# Shaping a minibinder for Protein yippee-like

A leucine on a loop of the target, the eukaryotic Protein yippee-like, sits amid side chains from the helices and loops of a 93-residue minibinder.

Target sequence: LVCLPTFHSYLPRSHRTYSCVHCRAHLARHEELISKSFQGSHGRAYLFNSVVNVGCGPAEQRLLLTGLHSVADIFCESCKTTLGWKYEQAFESSQKYKEGKFIIEMSHMVKENGWD

Starting binder: SEKKEELKQLRINLYGIQYVLERNKIKNLSKKEKKRIKKLVKKALKLLKKKEQSEKEEKEIEKLAKEIFKSIKDTSIEIDEKEVREYMKEQEQ

Structure prediction before any mutation:
Amino acid sequence: LVCLPTFHSYLPRSHRTYSCVHCRAHLARHEELISKSFQGSHGRAYLFNSVVNVGCGPAEQRLLLTGLHSVADIFCESCKTTLGWKYEQAFESSQKYKEGKFIIEMSHMVKENGWD
Amino acid sequence: SEKKEELKQLRINLYGIQYVLERNKIKNLSKKEKKRIKKLVKKALKLLKKKEQSEKEEKEIEKLAKEIFKSIKDTSIEIDEKEVREYMKEQEQ
């Protein structure tokens, strides 16, 4: 059993990751995922504790269903496609757990590495 | 005043929730959860539509708002404030 080639292929050498759908730049590791149950403007979205290779636009106040927030749009640093947003501030106390966290819409990313 | 501005903003938020619920734009909540939220929003808006609120009514509004926002915490749909204000005028005619 130990000598079967297939056991080696599932060894956890690589992290499960998410990449930009357009340019395949690495965006986030699965271990940084906080929630899969968010709904963004264009469908399901994932909340991440941290992301990489993204740029932020200016923070702006926006009325979300969960109250007023200050958010900054985020985009892939490599290809400039829009990805989602970063929560800078939540004015409703029940929403403060989102501050500093990132939303990426599922339509803008693909699963890569380690998803076997 | 600060409180008055907070209640104004809350009123806008609650109409935004009602607007989106009536247009079936929330996909991550069950039908039962949506129905409950609709009832809570109606109750809070009834209090907020009054010209003045007593201290007891303000506390009830805050309690309702906390429960509403907790129920939709994973819903991050942006709403155009202009669209919501137009909806508000329509509802309060």

That leucine is target L65. Below, residues belong to the binder unless marked as the target's. Each mutant is made from and compared with the parent, the best design so far. Nothing here is measured in a lab: every structure and outcome comes from a computer model.

## 1. I77->S

Loop residue I77 rests against target Q39 and L65 and pairs backbones with the latter. Would you expect I77->S to destabilise the complex?

Prediction: Yes, the complex is likely destabilised. The binder can no longer be placed reliably, perhaps because serine offers the leucine too little nonpolar surface.

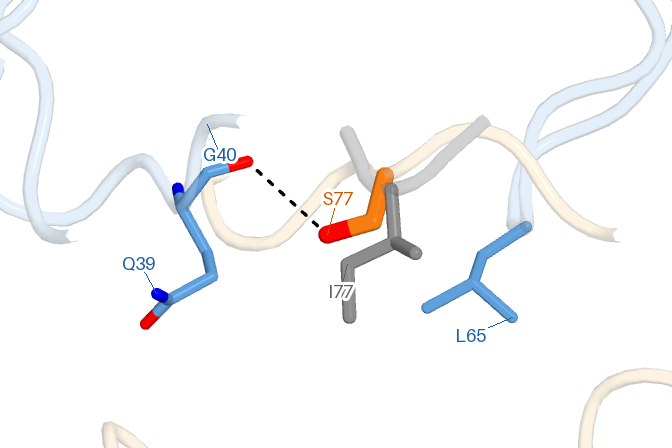
I77->S, with the old side chain gray, the new one orange, and target Q39, G40 and L65 blue. Each close-up shows one of several predicted models, with close polar atoms joined by dashes; the description keeps to bonds found in a majority of the models.

## 2. I79->W

In the same loop, I79 pairs backbones with target L63 and touches target L65. Would I79->W be a gain or a loss for binding?

Prediction: A loss. No dependable pose emerges, and tryptophan may simply be too bulky.

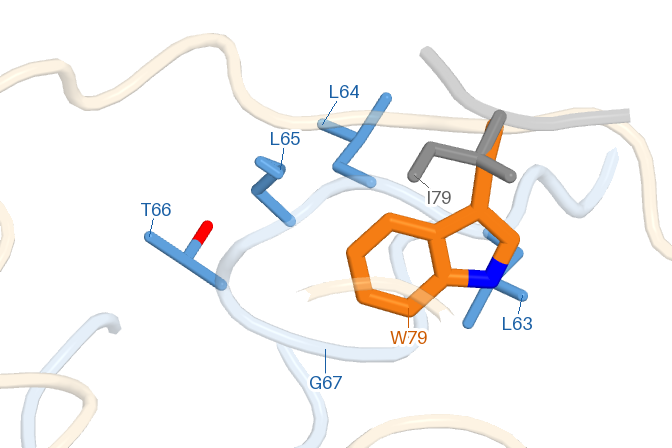
I79->W laid onto the parent's pose, beside target L63, L64 and L65.

## 3. S76->D

Loop residue S76 pairs backbones with target Q39, touches target W85 and hydrogen-bonds to target Y87. Assume S76->D is introduced. Is binding predicted to drop?

Prediction: No, it is predicted to rise sharply, and this mutant becomes the parent. Aspartate keeps both bonds, adds a hydrogen bond to target T66 and forms a salt bridge with target K98. Its negative charge probably suits this cluster of hydroxyls and lysine.

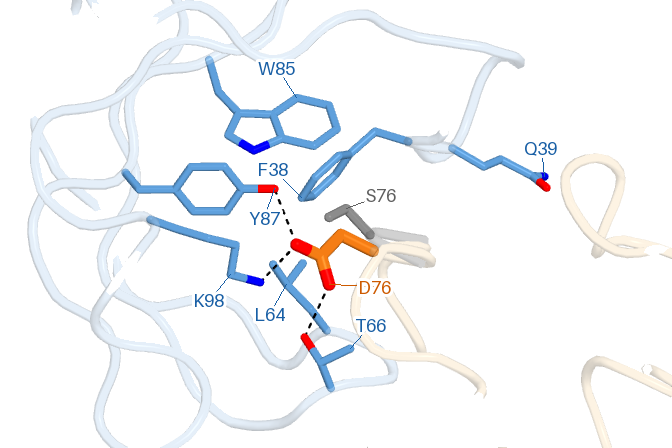
S76->D among target Q39, T66, W85, Y87 and K98.

## 4. K73->I and D76->L

Loop residue K73 only grazes the target, while D76 bonds to target T66, Y87 and K98. After K73->I and D76->L, does the binder bind more or less avidly?

Prediction: Far less avidly, it seems, with no trustworthy pose. Leucine cannot make aspartate's polar bonds, a plausible cause, though either swap may contribute.

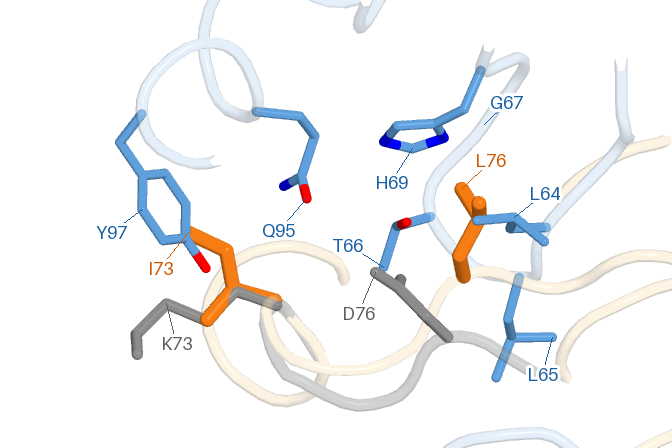
K73->I and D76->L laid onto the parent's pose, near target L64, T66, Q95 and Y97.

## 5. N28->H and D76->E

N28, in another loop, hydrogen-bonds to target S37 and Q39, and D76 pairs with target K98. Would you expect N28->H with D76->E to destabilise the complex?

Prediction: Yes, it is likely destabilised. Glutamate retains aspartate's bonds, but H28 merely touches target Q39, to which K25 and K27 lose their backbone bonds. Either that loosened loop or the longer acid could be responsible.

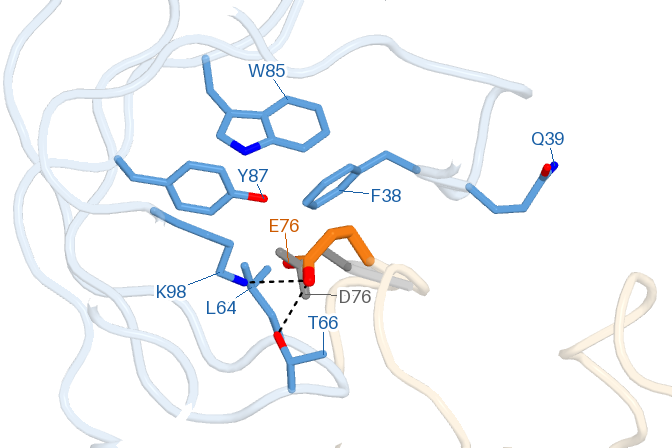
D76->E beside target F38, T66, Y87 and K98.

## 6. K73->V and D76->W

K73 brushes the region around target Y97, and D76 engages target T66, Y87 and K98. Would K73->V with D76->W be a gain or a loss for binding?

Prediction: A large loss, leaving the binder's placement uncertain. A big, uncharged ring probably fits the polar site poorly, although valine's share is unknown.

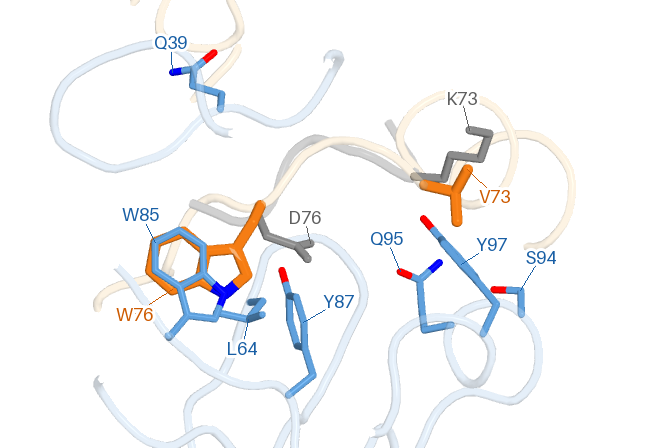
K73->V and D76->W near target Q39, W85, Y87 and Y97.

## 7. T75->I

Loop residue T75 leans on target L65. Assume T75->I is introduced. Is binding predicted to drop?

Prediction: Yes, it is predicted to drop. Isoleucine additionally reaches target Q39, but I77 loses that contact and D74 loses its bond to target S37. The larger side chain may unsettle its neighbours.

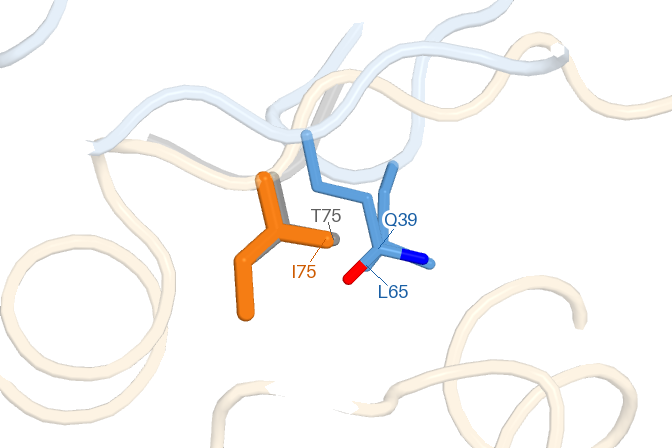
T75->I with target Q39 and L65.

## 8. D74->E

Loop residue D74 hydrogen-bonds to target S37 and Y97, touches target F38 and pairs backbones with target Q39. After D74->E, does the binder bind more or less avidly?

Prediction: More avidly, it seems, and the swap is kept. Glutamate's side chain bonds to target S35 instead, while I72 and E78 shed some contacts. These exchanges do not clearly explain the gain.

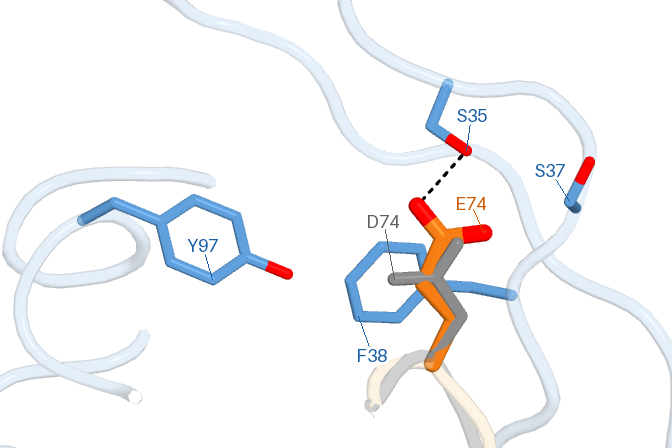
D74->E with target S35, S37, F38 and Y97.

## 9. E6->Y, I17->T and K27->H

In the first helix, E6 has no lasting target contact and I17 touches target L65. Loop residue K27 holds target Q39. Would you expect E6->Y, I17->T and K27->H to destabilise the complex?

Prediction: No, it is likely stabilised, and all three carry forward. Y6 hydrogen-bonds to target E92, T17 scarcely reaches target L65, and H27 preserves lysine's contacts. I77 and E78 also engage target S41. The added contacts may help, but no single swap can be credited.

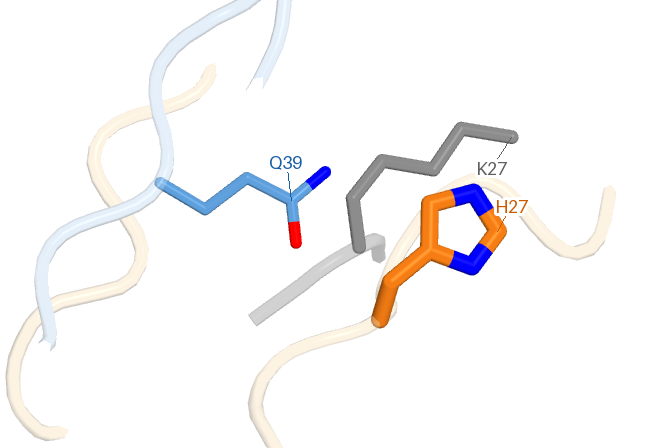
K27->H beside target Q39.

## 10. Q9->L and N13->T

On that helix, Q9 skims target L63 and N13 hydrogen-bonds to the backbone of target L64. Would Q9->L with N13->T be a gain or a loss for binding?

Prediction: A gain, giving a new parent. L9 nestles against target L63 and L68, T13 meets target L65, and Y6 settles onto target E92. Together the swaps seem to match this leucine-rich surface better.

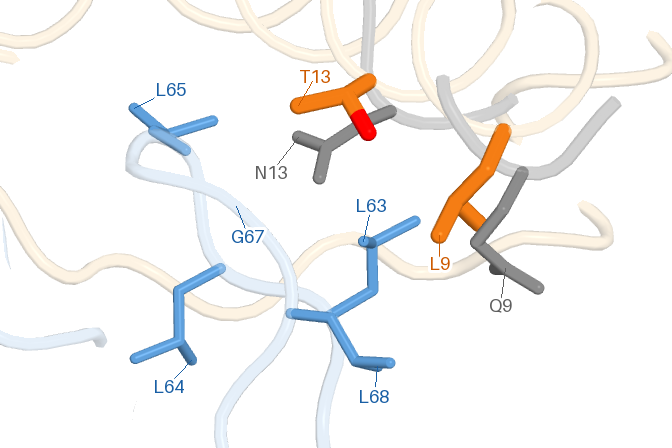
Q9->L and N13->T facing target L63, L64, L65 and L68.

## 11. T13->Y and I79->Y

T13 touches target L65, and I79 lies along target L63, L64 and L65. Assume T13->Y and I79->Y are introduced. Is binding predicted to drop?

Prediction: Yes, steeply. Y79 keeps isoleucine's contacts, but Y13 finds no steady partner, Y6 loses target E92 and L9 loses target L63. Added bulk may push the first helix away.

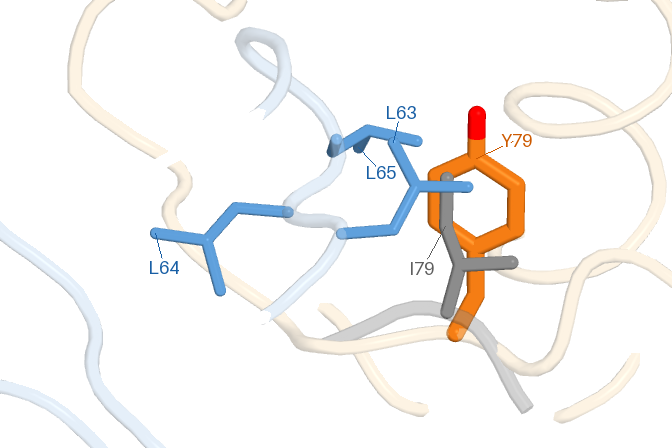
I79->Y beside target L63, L64 and L65.

## 12. N28->L and E74->Y

N28 hydrogen-bonds to target S37 and Q39, and E74 to target S35. After N28->L and E74->Y, does the binder bind more or less avidly?

Prediction: Much less avidly, it seems. Both newcomers lie against target S37 and F38, but those hydrogen bonds vanish. Packing alone appears a poor substitute on this largely polar loop.

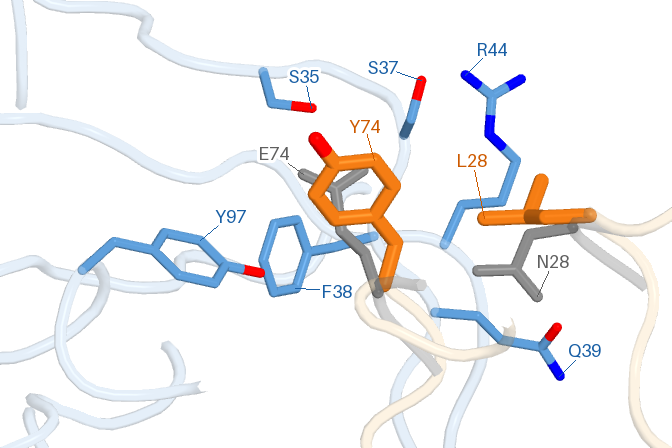
N28->L and E74->Y near target S35, S37, F38 and Q39.

## 13. L9->K, D76->V and I79->F

L9 and I79 cover the target's leucines, while D76 bonds to target T66, Y87 and K98. Would you expect L9->K, D76->V and I79->F to destabilise the complex?

Prediction: Yes, it is likely destabilised severely. K9 loses target L63, V76 forfeits the side-chain bonds, and F79 keeps isoleucine's contacts. The missing acid is a reasonable suspect, but all three swaps could matter.

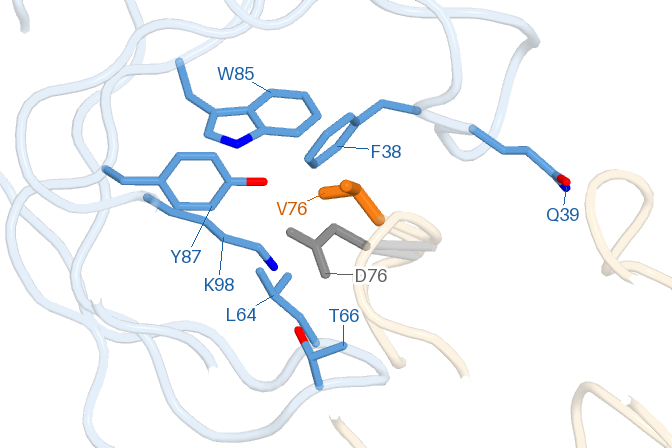
D76->V among target F38, T66, W85, Y87 and K98.

## 14. E74->G

The E74 side chain bonds to target S35 and touches target S37 and F38. Would E74->G be a gain or a loss for binding?

Prediction: Neither one, so the parent stays. Glycine retains only the backbone pairing with target Q39, suggesting that glutamate's side-chain contacts are dispensable.

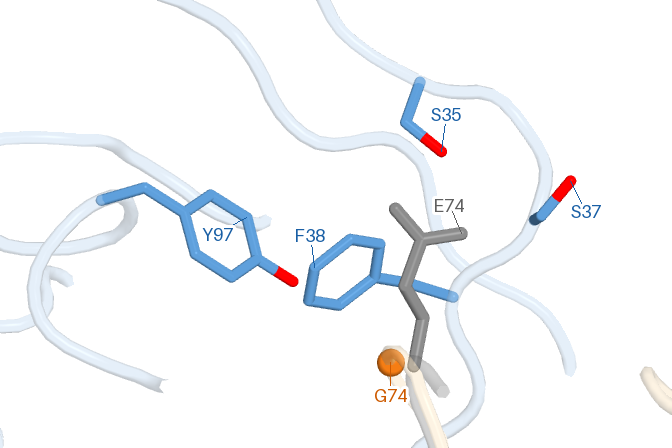
E74->G with target S35, S37, F38 and Y97.

## 15. N28->L and E74->R

N28 and E74 both hydrogen-bond to the target loop spanning S35 to Q39. Assume N28->L and E74->R are introduced. Is binding predicted to drop?

Prediction: Yes, it is predicted to drop. Both still touch that loop, but position 28's hydrogen bonds and the bond to target S35 disappear. Since glycine is tolerated at 74, suspicion falls on N28->L, though arginine may carry its own cost.

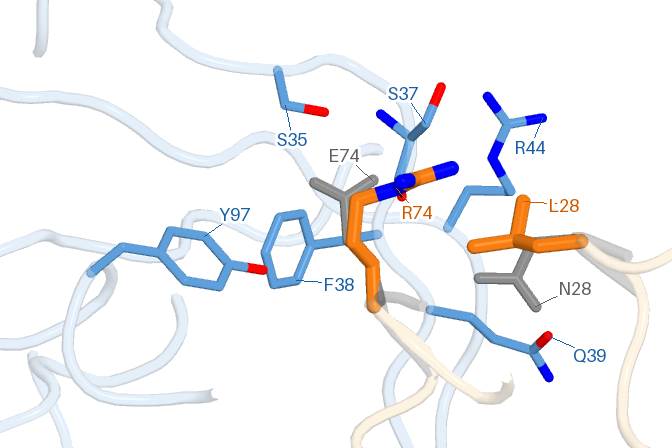
N28->L and E74->R near target S37, F38, Q39 and R44.

## 16. E74->K, D76->N and E78->D

E74 bonds to target S35 and D76 to target K98. Loop residue E78 touches target R62 and L64, and its backbone bonds to target S41. After E74->K, D76->N and E78->D, does the binder bind more or less avidly?

Prediction: Far less avidly, it seems, and no reliable arrangement is found. Removing negative charge near target K98 may be to blame, but the swaps cannot be separated.

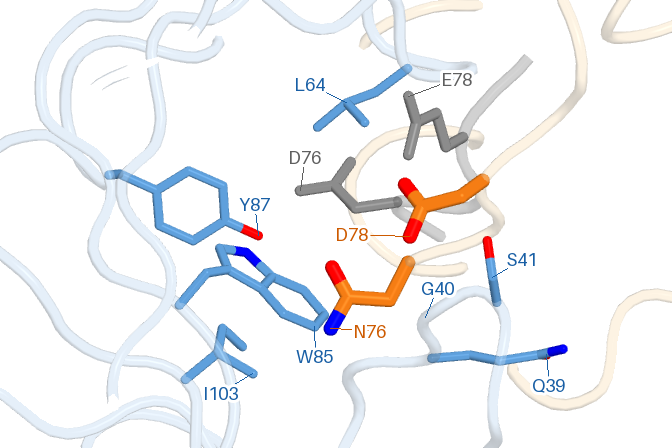
D76->N and E78->D laid onto the parent's pose, near target Q39, S41, L64 and Y87.

## 17. E74->Q and D76->E

E74 bonds to target S35, and D76 touches target L64 while bonding to target T66, Y87 and K98. Would you expect E74->Q with D76->E to destabilise the complex?

Prediction: Yes, likely by a wide margin. Q74 loses the bond to target S35. E76 keeps its polar partners but trades target L64 for packing against target F38, W85 and Y87. The longer acid may fit awkwardly, though it is not tested alone.

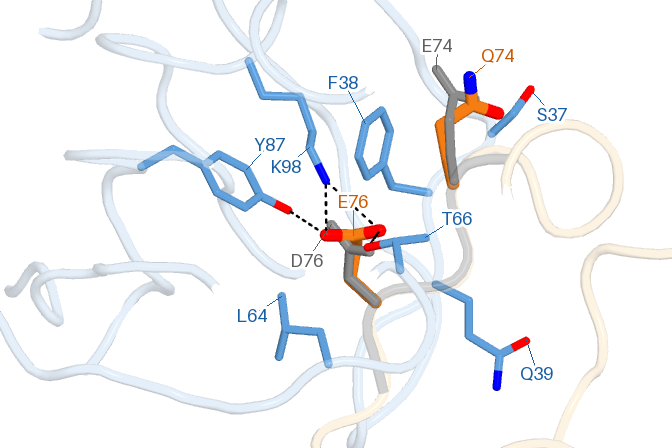
E74->Q and D76->E among target S37, F38, T66, Y87 and K98.

## 18. I79->Y

I79 lies against target L63, L64 and L65. Would I79->Y alone be a gain or a loss for binding?

Prediction: A large loss. Local contacts survive, yet Y6 again loses target E92 and L9 loses target L63. This swap suffices to reproduce those losses from mutant 11, probably because the ring crowds the first helix.

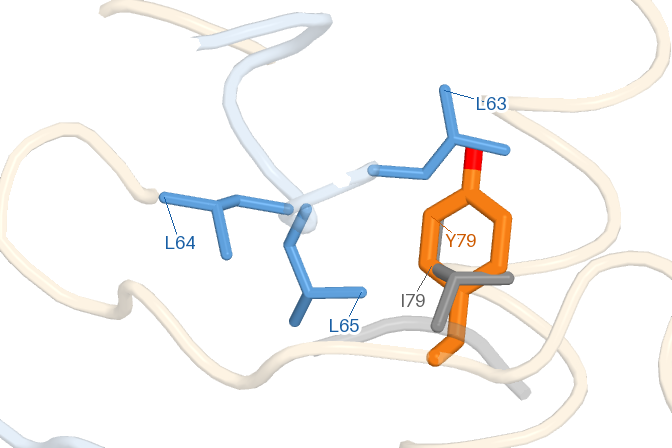
I79->Y with target L63, L64 and L65.

## 19. I77->H

I77 touches target S41 and L65 and pairs backbones with the latter. Assume I77->H is introduced. Is binding predicted to drop?

Prediction: Yes, sharply. Histidine keeps these contacts and adds a hydrogen bond to target S41, so the contacts leave the drop unexplained. Like serine, it may be too polar beside the leucine.

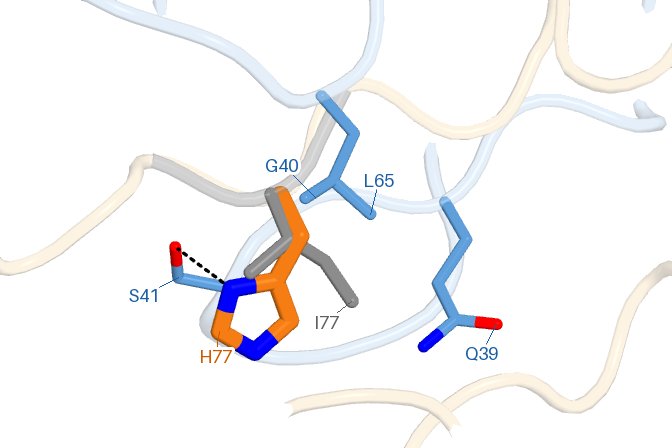
I77->H beside target Q39, S41 and L65.

## What this target wants

The best design carries E6->Y, Q9->L, N13->T, I17->T, K27->H, D74->E and S76->D. Its interface is confidently modelled, and it is predicted to bind far better than the starting binder.

Final binder: SEKKEYLKLLRITLYGTQYVLERNKIHNLSKKEKKRIKKLVKKALKLLKKKEQSEKEEKEIEKLAKEIFKSIKETDIEIDEKEVREYMKEQEQ

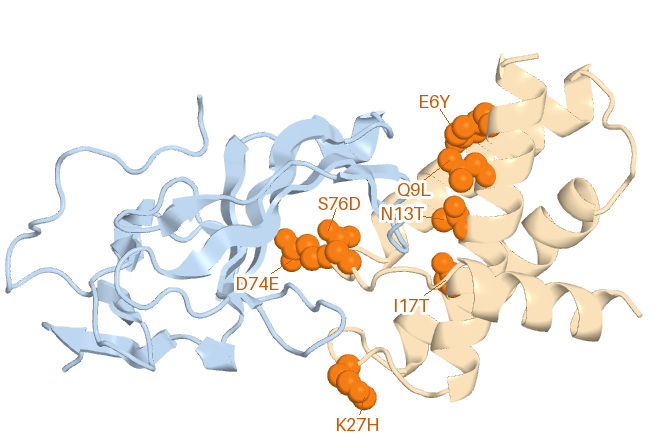
The final complex, with the target pale blue, the binder pale orange and side chains that differ from the start as orange spheres.

The predictions favor a binder loop, spanning positions 74 to 79, that pairs backbones with target Q39, L63 and L65. Its clearest preference is aspartate at 76, a short acid facing target T66, Y87 and K98. Isoleucine suits 77 and 79, threonine does better than isoleucine at 75, and 74 accepts glutamate or glycine.

Around that loop, they favor hydrogen-bonding asparagine at 28 and a first helix that sets Y6 against target E92, with L9 and T13 on the target's leucines. These preferences are less certain because they come from combined swaps.

They argue against polar residues at 77, aromatic rings at 79, replacing the aspartate at 76, and trading the hydrogen bonds at 28 for nonpolar packing.